# Tuning a minibinder against a Caulobacterales plasmid stabilization protein

The target, a plasmid stabilization protein from Caulobacterales, or possibly one domain of it: MSWKLRLSHEADADLRRITKWLSQPGSGEEARKKLDALKDGIKGVKRDPLRHPIFEPTGGRKCSTRGGYEIHYDVYGDPPGSTTSGRIEVAFLKAPFQDYSTFLG

The starting binder, a helical miniprotein of 80 residues: GLEKMARETLKENGGKGLVADLRRARKRGLTPQDIKILKIVPKILISIHLDLSPEEVEALADMAVKVTFELADAADAAEQ

The predicted pose of the binder on its target:
Amino acid sequence: MSWKLRLSHEADADLRRITKWLSQPGSGEEARKKLDALKDGIKGVKRDPLRHPIFEPTGGRKCSTRGGYEIHYDVYGDPPGSTTSGRIEVAFLKAPFQDYSTFLG
Amino acid sequence: GLEKMARETLKENGGKGLVADLRRARKRGLTPQDIKILKIVPKILISIHLDLSPEEVEALADMAVKVTFELADAADAAEQ
């Protein structure tokens, strides 16, 4: 399979915010595991973007990771409709304490 | 080389946000926490986009931090 992944501008900002939160002074091993799992989750989405369920409110897909963090992304087959190649756009990253209304328009 | 890879990684993958964050942090005074965070995000971005050994990720992340400072300097100079 040949997928190219990128983060949207919103997802880039989400990643920086989540990284800052999980890297605060006094954060423990659990925070590090959450951040590592988020990173590994994004790598897993790049490898197999169709394995994760459709998230109906957006029509995209959702991958859940350690501690309730979520990767929301869209898959664009190339040629259109391809299930083995194309591009992936990470639309946003959600922390467990955030309301979906932050991301849904 | 390593510098070219770092520049391309940042250009393609949110480096503008990192540069903007660094510029703001420098204006208020960099803290030890700001410096700690500065490398973590590039390490994650490199790990997501490239299949590298842990050692290679560290080296490229160090270069990405250096490039982020250079880009922040250039942006400050351009604003003058």

The site is mostly helical. One stretch of the target presents Asp12, Leu15, Arg16, Thr19, Lys20 and Ser23, followed by a loop carrying Gln24 and Pro25. Another presents Leu35, Lys39, Ile42, Lys43 and Lys46, and a strand adds Leu5, Arg6 and Leu7. The binder starts with its helix 3 lying along this surface and its helix 2 beside the target's Arg16 and Lys20.

Every structure and binding outcome here is a computed prediction, with no measured affinity behind it. Each mutant is made from, and compared with, the best design so far, which we call the parent sequence.

## The two ends of helix 3

Asp21Ala, Gln33Glu and Ile37Thr together on the binder: probable impairment, and a large one. In the parent sequence, Asp21 forms a salt bridge with the target's Arg16, Gln33 hydrogen bonds to the backbone of its Ser23 and rests on Pro25, and Ile37 lies against its Lys20. The mutant cannot be placed on the target with confidence. Alanine cannot make the salt bridge, glutamate lacks glutamine's hydrogen bond donor, and threonine offers less nonpolar surface, so any of these could contribute.

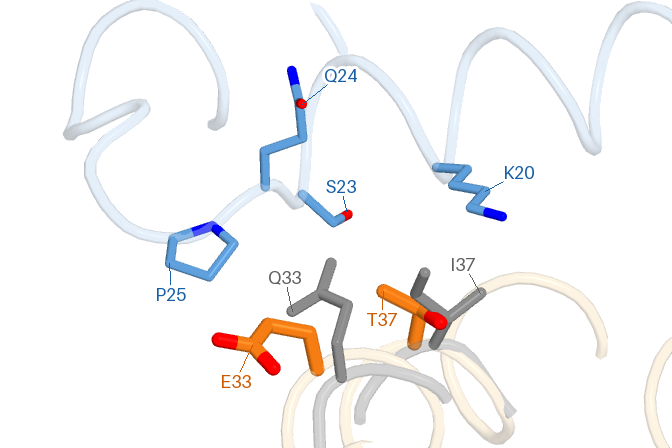
Gln33Glu and Ile37Thr near the target's Lys20, Ser23, Gln24 and Pro25, with old side chains in gray, new ones in orange and target residues in blue. The close-ups each come from a single predicted structure, whose polar contacts are dashed; a bond that most other predictions lack is treated as absent in the text.

With Arg24Lys, Gln33Thr and Leu38Met, the binder's engagement with the target likely intensifies. Positions 24 and 38, in helices 2 and 3, make no lasting contact before or after. Thr33 gives up the glutamine's hydrogen bond and only grazes the target's Lys20, Ser23, Gln24 and Pro25. These contacts do not explain the gain, and no one mutation can take the credit. All three pass into the parent sequence.

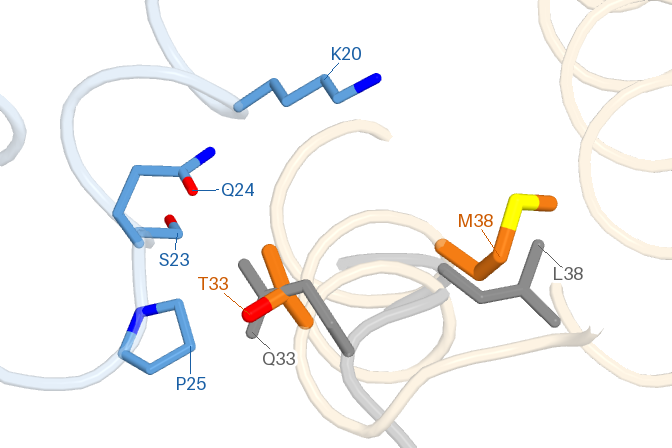
Gln33Thr and Leu38Met, shown with the target's Lys20, Ser23, Gln24 and Pro25.

His49Asn on the binder: predicted binding down against the parent sequence. At the far end of helix 3, His49 now both leans on the target's Leu5 and hydrogen bonds to its backbone. Asn49 does neither, making a backbone hydrogen bond with the target's Lys46 instead. Contacts appear elsewhere, including binder Gly14 with target Asp12 and binder Ile48 with target Lys43, but they do not compensate. The histidine ring probably suits this strand because it offers a flat packing face and a polar nitrogen together. His49 stays.

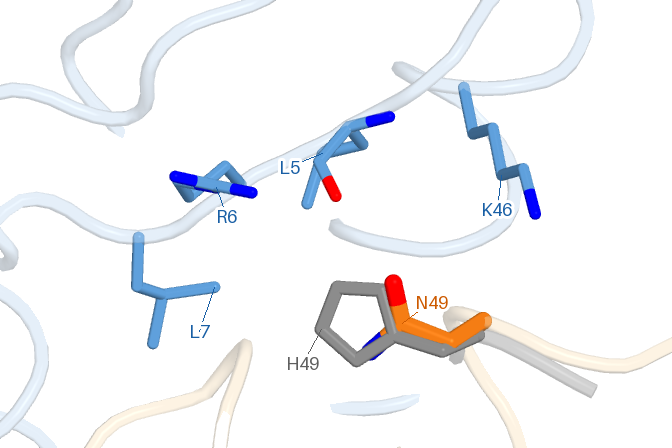
His49Asn beside the target's Leu5, Arg6, Leu7 and Lys46.

## The middle of the site and its flanks

Introduced into helix 3, Ile40Lys gives a predicted affinity that is roughly conserved. Ile40 sits against the target's Thr19. The lysine keeps that contact and also reaches the target's Ser23, touching it and forming a hydrogen bond. Its hydrocarbon stem can plausibly stand in for isoleucine, while an exposed hydrogen bond may be worth little because water competes for it. The parent sequence keeps Ile40.

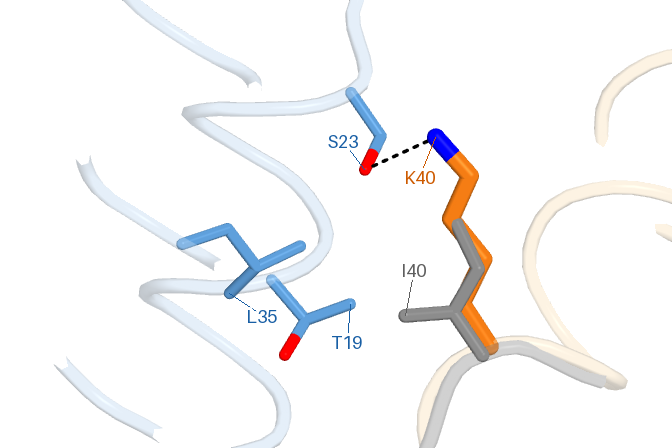
Ile40Lys with the target's Thr19, Ser23 and Leu35.

The likely effect of Gly14Lys is that binding gets much weaker. Gly14, in the loop before the binder's helix 2, only brushes the target's Asp12 and Arg16. The lysine settles against the target's His9, with its positive charge close to that of Arg6, and the binder's Leu45 loses its hold on the target's Leu15. Repulsion is one plausible cause. Glycine also allows backbone turns that other residues find costly, so the loop itself may suffer. The glycine is retained.

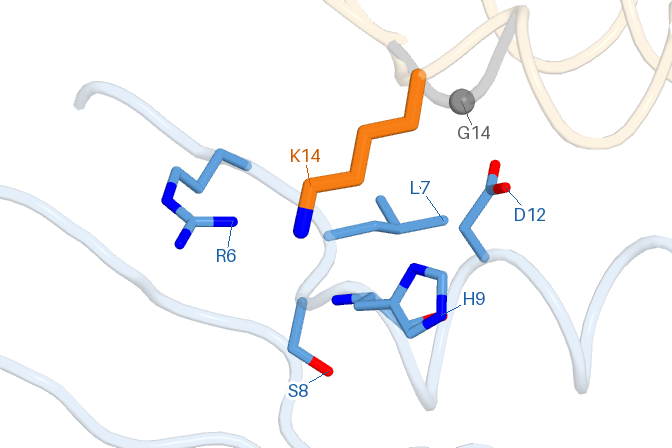
Gly14Lys near the target's Arg6, Leu7, Ser8, His9 and Asp12.

Lys11Glu, Ile44Tyr and Ala74Glu in combination: a probable severe impairment. Positions 11 and 74, in helices 1 and 4, have no regular partner on the target, whereas Ile44 nestles among its Leu15, Leu35 and Lys39. No reliable bound arrangement emerges for the mutant. A bulky tyrosine crowding that spot is the natural suspect, though the two glutamates are not tested separately. All three mutations are dropped.

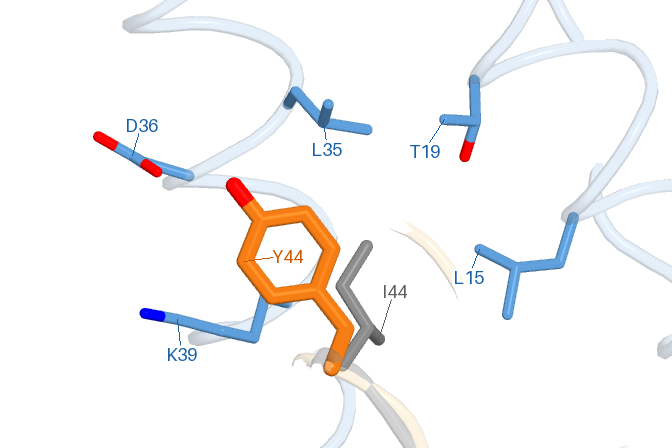
Ile44Tyr, with the mutant laid onto the earlier design's pose, among the target's Leu15, Thr19, Leu35, Asp36 and Lys39.

The Leu18Ile mutant's engagement with the target likely remains steady. In helix 2, Leu18 rests against the target's Arg16, and isoleucine makes only glancing contact there. Meanwhile the binder's Lys36 picks up the target's Ser23. The two side chains match in size and nonpolar character, which may matter more here than a close fit to the arginine. Leu18 remains.

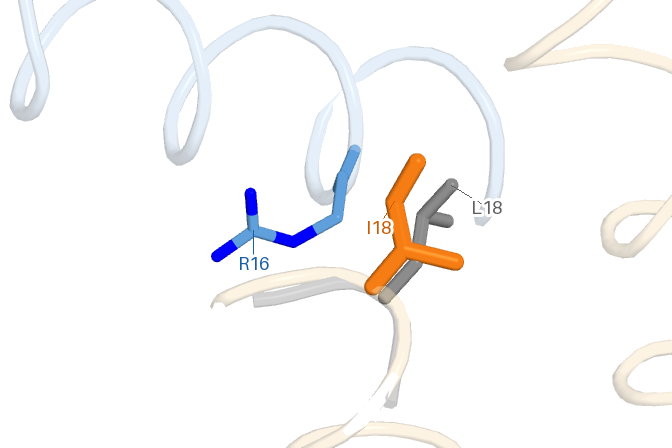
Leu18Ile next to the target's Arg16.

Ile40Leu on the binder: predicted binding up against the parent sequence. Leucine keeps the contact with the target's Thr19 and adds one with its Leu35, while the binder's Lys36 again meets Ser23. Leucine branches farther from the backbone than isoleucine, which seems to let it span the site. Lysine's extra reach led to a polar partner for no net gain, so the added nonpolar contact looks like the useful part. Leu40 is carried forward.

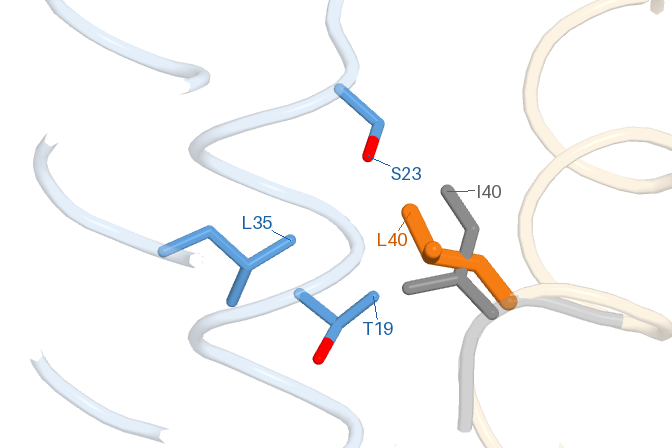
Ile40Leu with the target's Thr19, Ser23 and Leu35.

## Helix 3 and the helices around it

Introduced into helix 4, Thr68Leu gives a predicted affinity that is compromised. Neither side chain holds a contact with the target. At the interface, the binder's Ile37 slips off the target's Thr19, and its Ile48 gains a backbone hydrogen bond with Lys46. A larger side chain may be nudging the helices, but the contacts offer no direct explanation. Thr68 is kept.

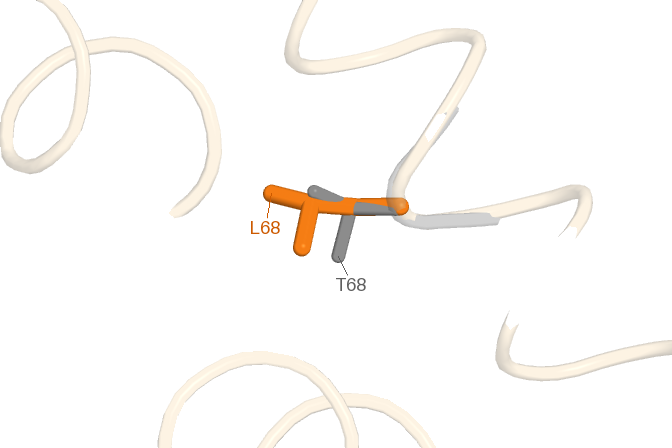
Thr68Leu, with no target residue close enough to be drawn.

The likely effect of Leu40Thr, Ser47Gly and Ile48Met is that binding gets far weaker. In the parent sequence, Leu40 covers the target's Thr19 and Leu35, Ser47 touches its Lys39, and Ile48 meets its Ile42. The mutant has no dependable docked position. Threonine is short and partly polar, glycine tends to loosen a helix, and methionine is more flexible than isoleucine. Their shares of the loss cannot be separated, and none is adopted.

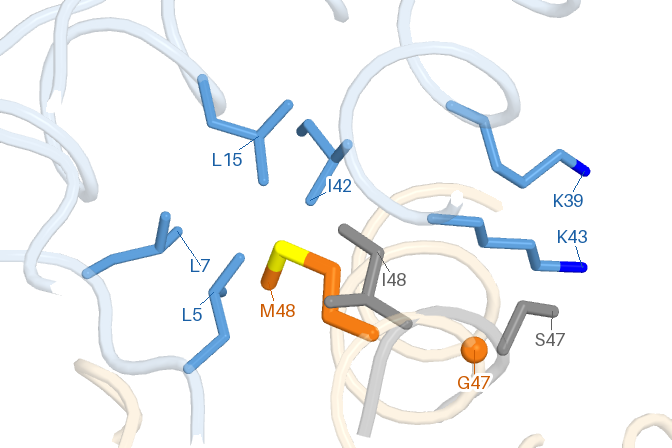
Ile48Met and Ser47Gly facing the target's Leu5, Leu7, Leu15, Lys39, Ile42 and Lys43.

Thr9Phe in helix 1: probable improvement. Position 9 has no persistent contact with the target as either residue. The visible change is at the target's Arg16, where the binder's Asp21 gains a packing contact and Leu18 loses one. The aromatic ring might settle the binder's own fold and so adjust helix 2, though the contacts cannot establish that. Phe9 joins the parent sequence.

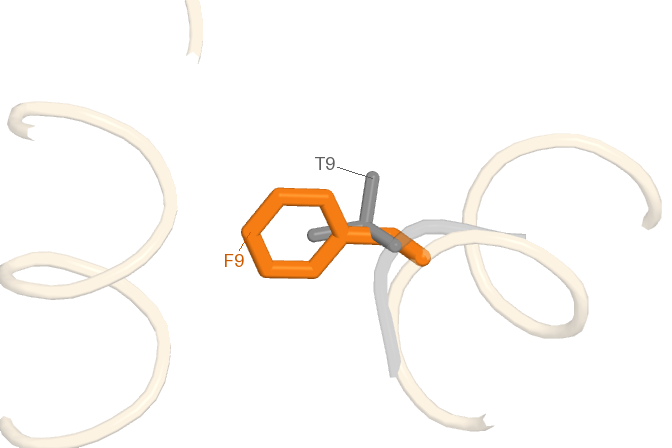
Thr9Phe, with no target residue near enough to appear.

With Glu12Asp, the binder's engagement with the target likely holds steady. This helix 1 position makes no sustained contact in either form. The mutation shortens the side chain and keeps its charge, so there is presumably little for the target to notice. The binder keeps Glu12.

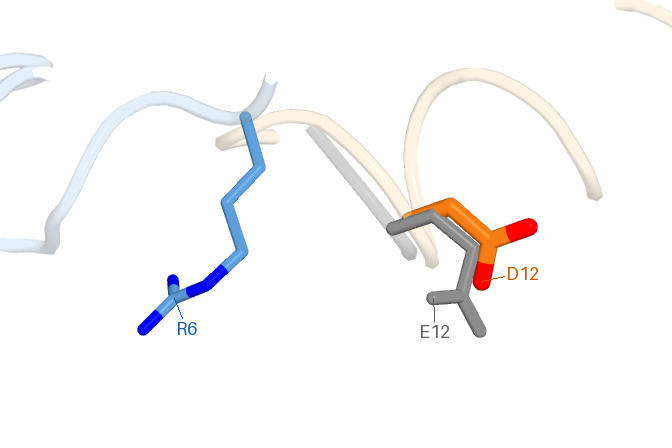
The binder's Glu12Asp, shown with the target's Arg6.

Glu12Asp, Lys36Gln and Ile48Lys on the binder: predicted binding sharply down. Beforehand, Lys36 lies against the target's Ser23 and Ile48 against its Ile42; afterward, the complex cannot be modelled with confidence. Since Glu12Asp alone makes little difference, suspicion falls on the other two. Lys48 would bring a positive charge to a nonpolar contact ringed by the target's Lys39, Lys43 and Lys46, but losing Lys36 may matter too. The parent sequence stands.

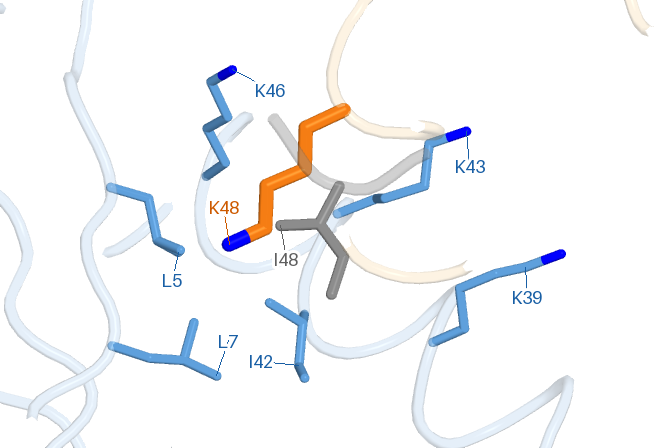
Ile48Lys, with the mutant laid onto the earlier design's pose, near the target's Leu5, Leu7, Lys39, Ile42, Lys43 and Lys46.

## The target helix from Arg16 to Ser23

Introduced into helix 3, Ile37Arg gives an affinity that is predicted to fall. Ile37 lies across the target's Thr19 and Lys20, and arginine abandons both for Ser23. The binder's Thr33, which in the current parent sequence touches that serine and hydrogen bonds to its backbone, loses both interactions. Leu40 also lets go of the target's Leu35. New contacts from binder Leu18 to Arg16 and Thr33 to Pro25 do not make up for this. A compact nonpolar side chain seems to seat the helix better than a long, charged one, and Ile37 stays.

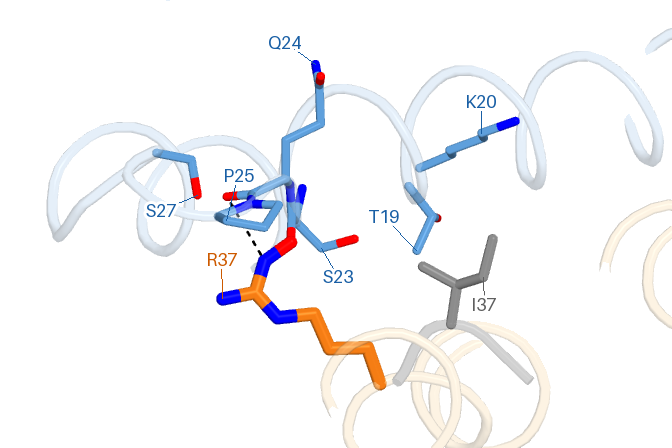
Ile37Arg beside the target's Thr19, Lys20, Ser23, Gln24, Pro25 and Ser27.

The likely effect of Lys36Glu is that binding gets weaker. Lys36 rests on the target's Ser23, while glutamate finds no stable partner. The binder's Thr33 loses that serine too, and its Ile37 comes off Thr19, although Leu18 regains Arg16. Lysine's long stem may help brace this end of helix 3, an idea consistent with the earlier mutant containing Lys36Gln. The lysine is retained.

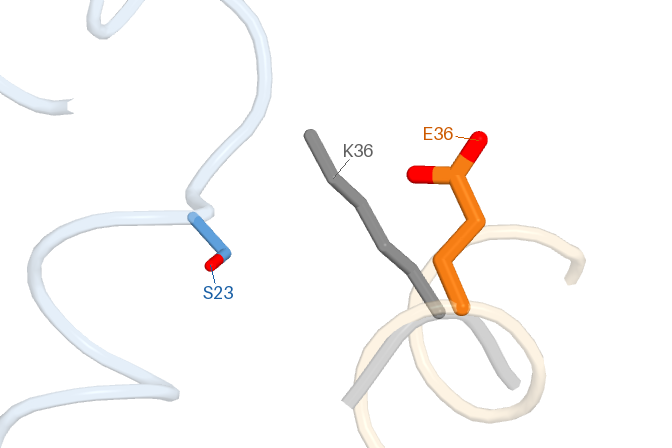
Lys36Glu next to the target's Ser23.

Leu18Gln in helix 2: probable impairment. Both residues merely skim the target's Arg16, so the differences lie elsewhere. The binder's Asp21 stops packing against that arginine and its Thr33 separates from Ser23, while Ile48 gains a backbone hydrogen bond with the target's Lys46. Given that isoleucine is tolerated, position 18 may need a nonpolar residue to support the binder's shape. Leu18 is kept.

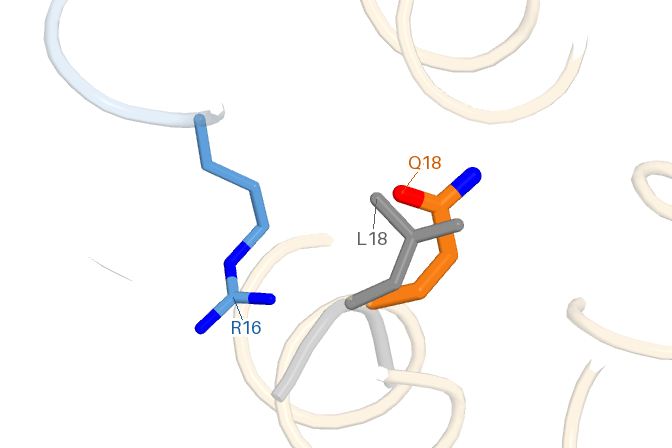
Leu18Gln near the target's Arg16.

With Asn13Asp, Ile37Leu and Leu40Lys, engagement with the target likely fades a great deal. The binder's loop residue Asn13 just brushes the target's Asp12, and aspartate sets two negative charges side by side. Leu37 leaves the target's Thr19 and Lys20, and Lys40 leaves Thr19 and Leu35. Both move to Ser23, where Lys40 makes a hydrogen bond and Thr33 loses its grip.

There are gains, including a salt bridge from binder Asp21 to target Lys20 and relief of the like-charge pairing between binder Arg28 and that lysine. They appear too small to offset the repulsion and lost packing. Lys40 was tolerated earlier when it kept Thr19, so this loss cannot be pinned on it alone. None of these mutations is carried forward.

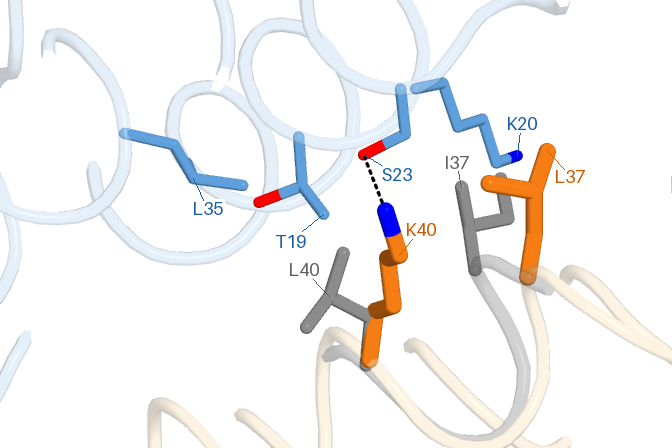
Ile37Leu and Leu40Lys with the target's Thr19, Lys20, Ser23 and Leu35.

## What this target wants

The best design overall carries Thr9Phe, Arg24Lys, Gln33Thr, Leu38Met and Ile40Leu. Its modelled interface is confident, and it is predicted to bind far better than the starting design.

Its sequence: GLEKMAREFLKENGGKGLVADLRKARKRGLTPTDIKIMKLVPKILISIHLDLSPEEVEALADMAVKVTFELADAADAAEQ

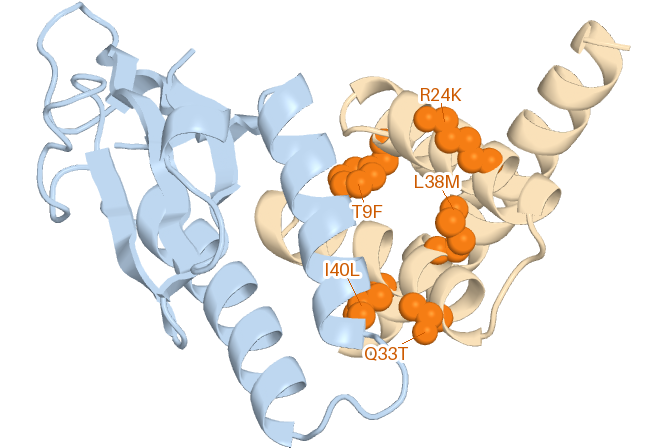
The whole final complex, with the target in pale blue, the binder in pale orange and side chains that differ from the start as orange spheres.

The predictions favor a stripe of medium-sized nonpolar side chains along the binder's helix 3. Ile37 covers the target's Thr19 and Lys20, and Leu40 links Thr19 to Leu35. Ile44 sits among the target's Leu15, Leu35 and Lys39, and Ile48 meets Ile42, though both were only changed in combinations. Val41, on the target's Arg16 and Thr19, and Leu45, on its Leu15, complete the stripe but were never varied.

Around that stripe, the favored design has polar anchors: Thr33 and Lys36 at the target's Ser23, His49 at its Leu5, and Asp21 paired with its Arg16. The predictions also prefer glycine at binder position 14, a nonpolar residue at 18, and, away from the target, phenylalanine at 9 and threonine at 68.

They caution against positive charge near the target's Arg6 and, less certainly, against negative charge beside its Asp12, bulk at binder position 44 and lysine at 48. Above all, they disfavor trading packing on the target's Thr19, Leu15 or Leu35 for contacts at the rim.